# Minibinder variants against a Marinifilaceae PII-like signaling protein

Target, the PII-like signaling protein: MKVVIIFCVKAFYKELKQVYNKAGIDAYSEFDVRGYTNKRSGKCEAPNWFASSKDHYDSIATFSFLNQEKGDVLMKQIEEFNKGIDCCSPIHAYMLDVEKFI

Starting minibinder, 79 residues: SNGYVDINKGVTPEQLRQILGDLISFAESFFERTRDPTARRNVIMVLRILIAAVRKRPDAIDPEVQRLLDELIAIVEGQ

This is the structural model for those sequences.
Amino acid sequence: MKVVIIFCVKAFYKELKQVYNKAGIDAYSEFDVRGYTNKRSGKCEAPNWFASSKDHYDSIATFSFLNQEKGDVLMKQIEEFNKGIDCCSPIHAYMLDVEKFI
Amino acid sequence: SNGYVDINKGVTPEQLRQILGDLISFAESFFERTRDPTARRNVIMVLRILIAAVRKRPDAIDPEVQRLLDELIAIVEGQ
Repeated sequence: MKVVIIFCVKAFYKELKQVYNKAGIDAYSEFDVRGYTNKRSGKCEAPNWFASSKDHYDSIATFSFLNQEKGDVLMKQIEEFNKGIDCCSPIHAYMLDVEKFI
Repeated sequence: SNGYVDINKGVTPEQLRQILGDLISFAESFFERTRDPTARRNVIMVLRILIAAVRKRPDAIDPEVQRLLDELIAIVEGQ
């Protein structure tokens, strides 16, 4: 079993939902969060998902528990989305192996 | 280009530090802003799963990764 963790700015929320739909993923948890950026280290090319031109910004975190096939599709879709944007706030996606709960 | 990390494909200690930093920032923001007990319990459970998954990585022996894991654990256990 895999978990995919996604962090994105709210500006990309609609696009993230389209990515989930394209991957055939109907169930995931989402949470509103407020990110803070260190302005002194916040270069436009910095890979920090909290990075922006402001001290803080509204973001979304999502968690989905998936089989490997759906996890790979989701990660590929995020990678392709990030290639098409020219800003400092790419979608961050992490996939991990997880053990079953007791 | 740097917004994508597949931890299952031989991740570096630097990448583990990045994910843990993001998870710590997320946890601090979420528990500060969210009072709903069901949402808080669900996030605690997810964070415990992620902590366990990171701890299993061979590259998690990095001292800063261990310090960040301890910080994240303390946030979760303080809830």

The site lay mainly on the target's β-strands. A short binder strand paired with the target backbone at A93 and M95, while binder helices 1 and 2 covered a hydrophobic surface that included target F7, F31, F63, F65 and Y94.

All structures and binding changes were computed predictions, and none was measured.

## Trial 1

Binder loop mutations N2->I and N8->W were made together. N2 had no consistent target contact, and N8 only grazed target K2, M95, L96 and D97. The variant ranked lower than the start, which remained the working design. It could not be placed reliably on the target, so contacts offered no explanation.

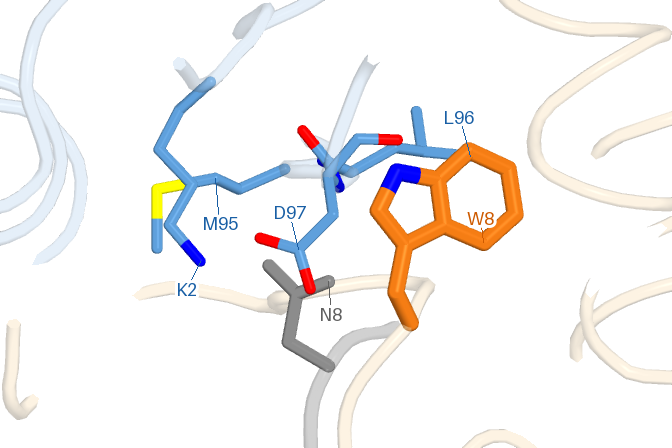
N8->W laid onto the earlier design's pose, with the old side chain gray, the new one orange, and target K2, M95, L96 and D97 blue. Each close-up shows one of several predicted models, with close polar atoms joined by dashes; the text counts only contacts that most of the models share.

## Trial 2

F26->L replaced a helix 1 ring that had nestled among target F7, F31, V33, A61 and F63. The mutation was predicted to impair binding and was dropped. No dependable pose emerged, but leucine was probably too small to fill this aromatic pocket.

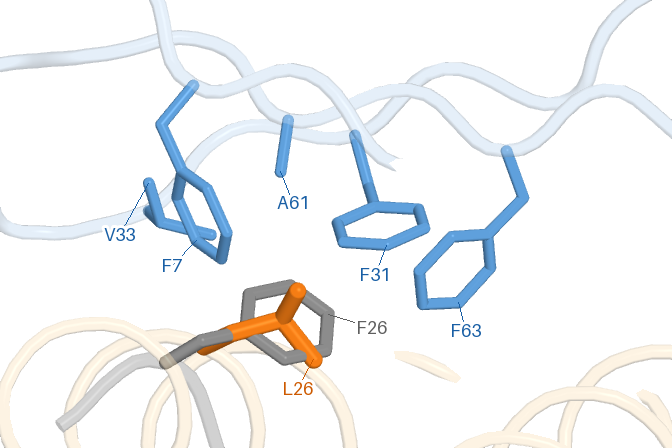
F26->L among target F7, F31, V33, A61 and F63.

## Trial 3

G3->V added a side chain to a loop residue whose backbone hydrogen-bonded to that of target A93. The ranking was essentially unchanged, and glycine stayed. Valine kept the bond and touched target H92, while binder R33 lost its bond to the target V33 backbone. The position seemed to tolerate a side chain without profiting from it.

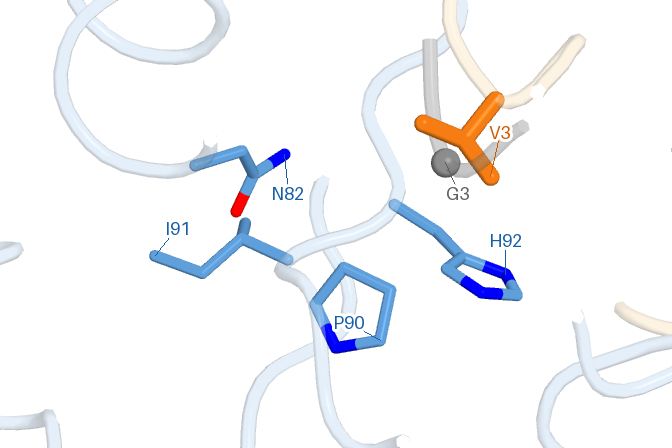
G3->V beside target N82, P90, I91 and H92.

## Trial 4

L23->P and R33->P both fell in helix 1. L23 had brushed target I5 and F7; R33 had hydrogen-bonded to the target V33 backbone and lain against V33 and the like-charged R34. The variant scored below the working design and was set aside. Its placement was uncertain. Proline lacks a backbone NH and may have disrupted the helix at either position.

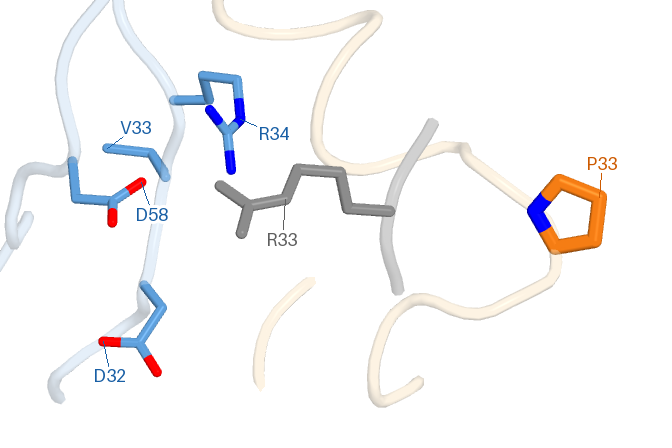
R33->P laid onto the earlier design's pose, near target D32, V33, R34 and D58.

## Trial 5

F26->L was combined with A39->G and K56->N in helix 2. F26 had occupied the aromatic pocket, A39 had no steady partner, and K56 had formed a salt bridge with target E99. The predicted effect was negative, no reliable pose was found, and nothing was kept. F26->L alone had already ranked lower, so the other mutations could not be judged.

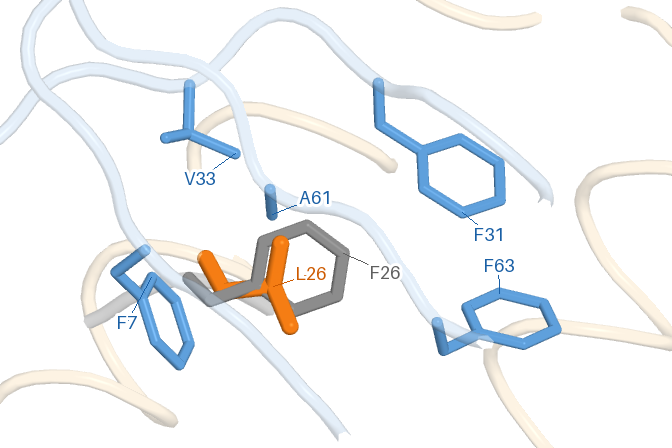
F26->L with target F7, F31, V33, A61 and F63.

## Trial 6

G3->Q was paired with D22->I in helix 1. G3 had bonded to the target A93 backbone, while D22 had rested on target F7 and hydrogen-bonded to Y94. The variant was predicted to bind more weakly and was discarded. Its pose was unresolved. Isoleucine's side chain cannot hydrogen-bond, a plausible cost, though neither mutation was tested alone.

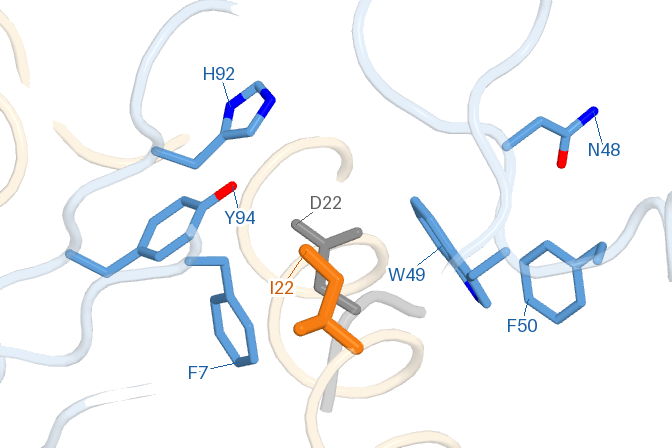
D22->I near target F7, F50, H92 and Y94.

## Trial 7

V5->I in the strand accompanied L23->M in helix 1. V5 had paired with the target A93 backbone and leaned on Y94; L23 had only just reached target I5 and F7. The variant was predicted to bind far more tightly and became the working design.

Binder M23 now packed against target I5 and F7, and binder I5 added a backbone hydrogen bond to target M95. Binder N8 also bonded to target D97, although contacts with target F50 and F101 were lost. Flexible methionine may have reached the hydrophobic surface better than branched leucine, and the strand pairing may have firmed up, but the two effects were not separated.

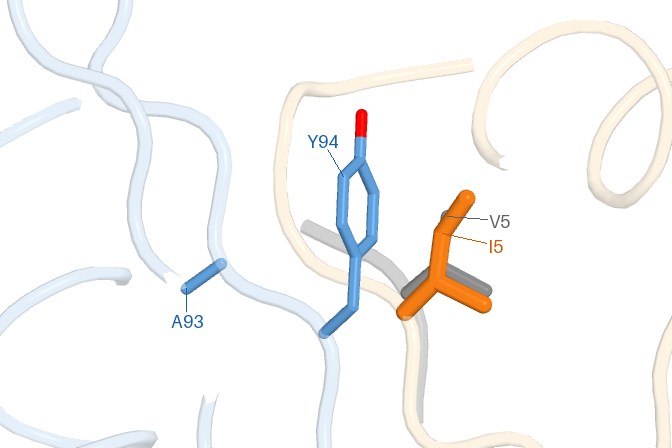
V5->I against target A93 and Y94.

## Trial 8

F26->L was made in the new working design, where the ring still contacted target F7, F31, V33, A61 and F63. The variant ranked far lower, so phenylalanine stayed. Leucine reached target F7, F31 and A61 but lost V33 and F63, and binder I7 lost its backbone bond to target M95. As in trial 2, the pocket appeared to need the larger, flat side chain.

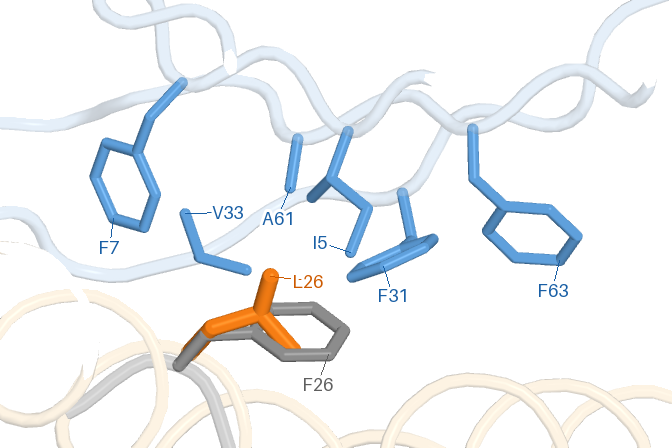
F26->L surrounded by target I5, F7, F31, V33, A61 and F63.

## Trial 9

A53->N changed a helix 2 residue that had made only glancing contact with target L96. It was predicted to improve binding greatly and was carried forward. Asparagine lay against target L96 and D97 and hydrogen-bonded to the D97 backbone, while binder R57 gained a salt bridge to that aspartate. The amide probably helped by reaching a backbone group that alanine could not satisfy.

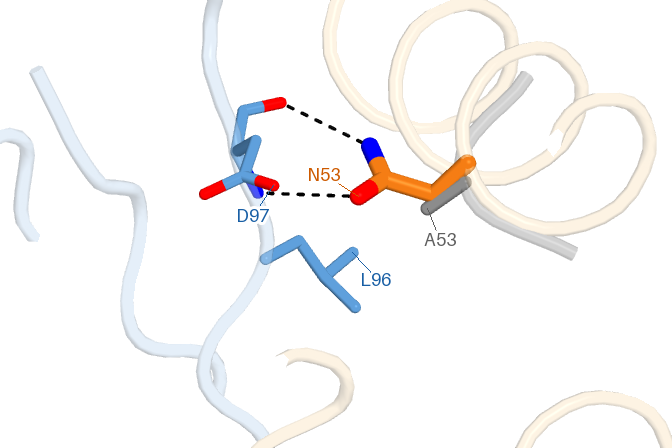
A53->N next to target L96 and D97.

## Trial 10

L50->F enlarged a helix 2 residue resting on target L96. The variant scored below the working design and was not adopted. The ring still met only L96. Some contacts formed elsewhere, but binder Q18 lost its bond to target Y94 and binder F26 lost contact with target F31, suggesting that the bulk disturbed the surrounding fit in this background.

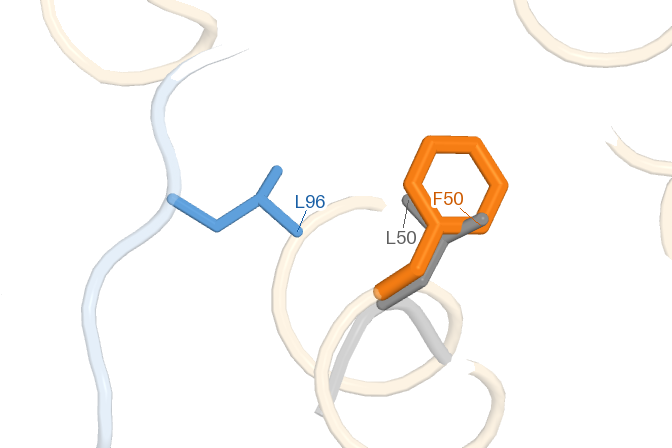
L50->F against target L96.

## Trial 11

F30->V shrank a helix 1 residue that had lain against target F31. Predicted binding was about the same, and the working design stood. Valine merely skimmed target V33, and binder V46 lost contact with target F65. Unlike the ring at binder position 26, this one appeared dispensable.

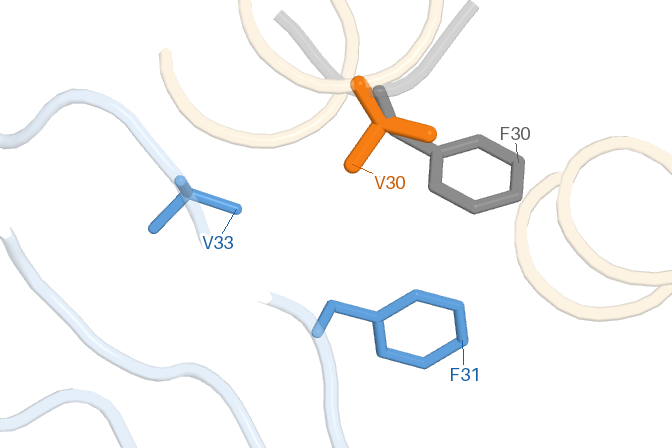
F30->V near target F31 and V33.

## Trial 12

The binder received I5->V in the strand, with Q18->D and I19->F in helix 1. Its I5 had paired with target A93 and M95, I5 and I19 had both packed against target Y94, and Q18 had hydrogen-bonded to that tyrosine. The variant ranked about level with the working design and was not kept.

Valine preserved the strand pairing, D18 made a backbone-mediated bond with target Y94, and F19 reached target L96 as well as Y94. The binder shifted, and its Y4 lost hold of target E79, so gains and losses may have cancelled.

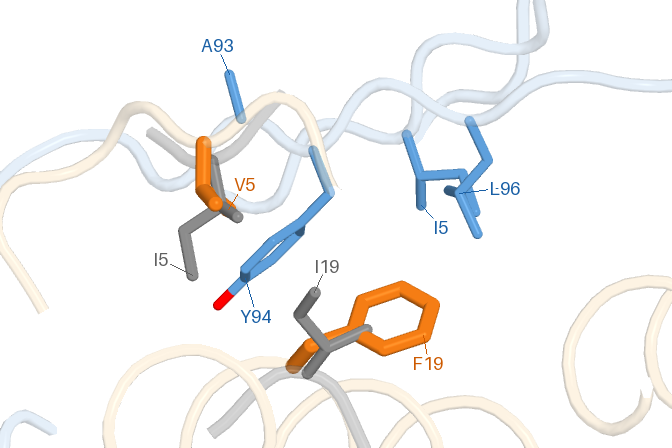
Binder I5->V and I19->F with target I5, A93, Y94 and L96.

## Trial 13

Binder I5->V was next paired with D22->E. The isoleucine had contacted target A93, Y94 and M95; D22 had touched target F7 and hydrogen-bonded to H92 and Y94. The predicted effect was neutral, leaving the working design unchanged. Glutamate kept those bonds and valine again kept the pairing, so either acid seemed to serve at 22, and either branched residue at 5. This hinted, without proof, that M23 had mattered more in trial 7.

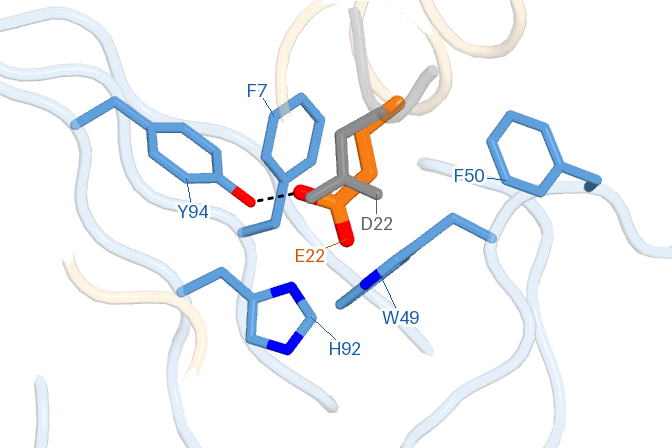
D22->E beside target F7, W49, F50, H92 and Y94.

## Trial 14

I19->F and S25->W placed aromatic rings in helix 1, where I19 had contacted target Y94 and S25 had been seen against target F50. The pair was predicted to impair binding and was dropped.

F19 spread across target I5, Y94 and L96, while W25 covered target V33, R34 and G35 and bonded to the R34 backbone. The binder moved, however, separating its Y4, M45 and V46 from their respective interactions with target E79, F65 and I5. The added bulk probably bought local contacts at the expense of the overall fit.

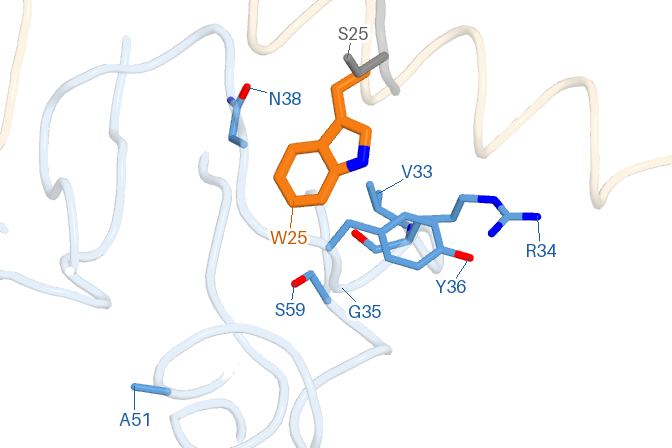
S25->W alongside target V33, R34, G35 and Y36.

## Trial 15

D6->A, D22->T and V46->G spanned the strand and helices 1 and 2. D6 had touched target M95 near the like-charged D72, D22 had bonded to target H92 and Y94, and V46 had sat against target I5, F63 and F65. The variant was predicted to bind far more weakly and was discarded. No trustworthy pose resulted. Glycine may have left a cavity and loosened helix 2, and threonine may have missed the acid's partners, but no single cause was isolated.

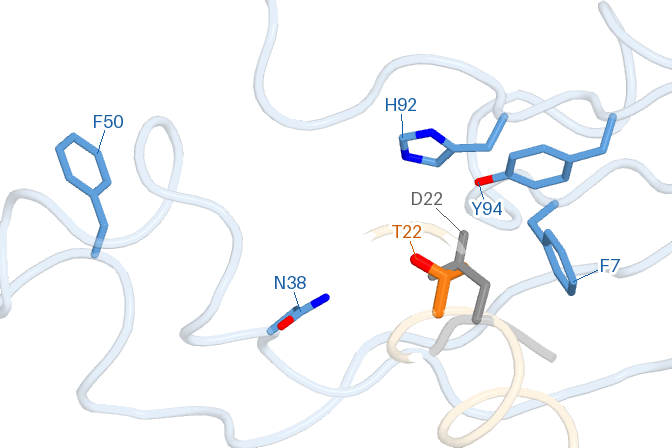
D22->T near target F7, N38, F50, H92 and Y94.

## Trial 16

I19->A was combined with F30->V and L50->F; the old residues had contacted target Y94, F31 and L96, respectively. The variant ranked higher and became the working design.

Each new residue kept the same partner. Binder Q18, M23 and S29 gained packing with target H92, Y94 and V33, while binder R57 lost its salt bridge. Alone, F30->V had been neutral and L50->F unfavorable, so smaller side chains on helix 1 may have let the binder settle and accommodate the new ring. I19->A was never tested singly, and the gain belonged to the combination.

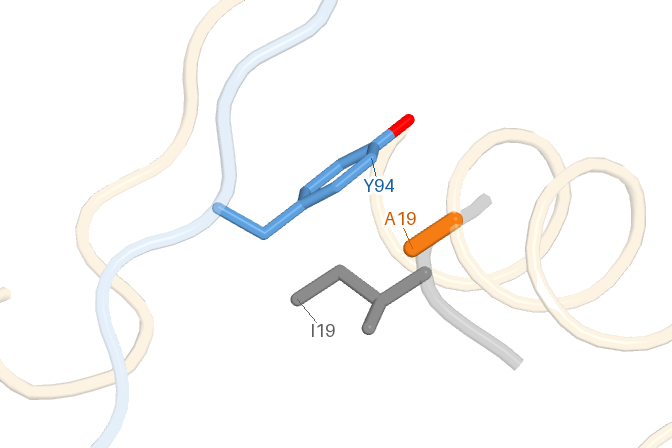
I19->A against target Y94.

## The final design

The best design came from trial 16 and ranked far higher than the start, with a confidently predicted interface. It carried V5->I, I19->A, L23->M, F30->V, L50->F and A53->N.

Final sequence: SNGYIDINKGVTPEQLRQALGDMISFAESVFERTRDPTARRNVIMVLRIFIANVRKRPDAIDPEVQRLLDELIAIVEGQ

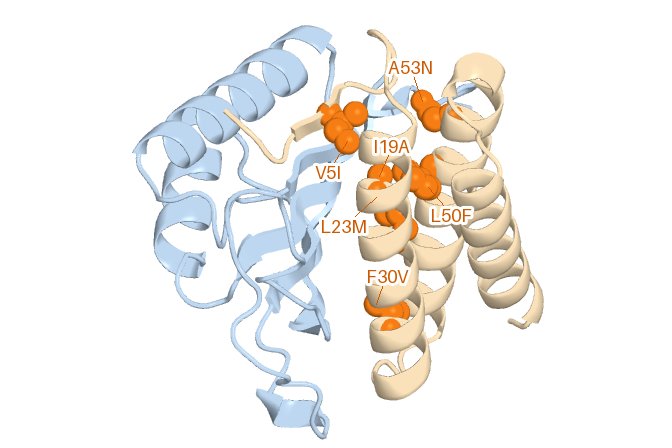
The final complex, with the target pale blue, the binder pale orange, and side chains that differ from the start as orange spheres.

## What this target wants from a binder

The predictions favored backbone pairing from binder positions 3, 5 and 7 to target A93 and M95, with valine or isoleucine at 5. Beside this, they favored well-fitted hydrophobic side chains: phenylalanine at 26 in the pocket of target F7, F31, A61 and F63, probably methionine at 23 over target I5 and F7, and probably valine at 46 against target F63 and F65.

Among polar contacts, they favored asparagine at 53, bonding to the target D97 backbone, and apparently an acid at 22 for target H92 and Y94. Position 30 needed no ring, and phenylalanine at binder position 50 was favored only alongside smaller residues at 19 and 30.

Leucine at 26 was the clearest thing to avoid. Combinations that put prolines in helix 1, removed the acid at 22, placed glycine at 46, or added large rings at both 19 and 25 were also predicted to bind more weakly.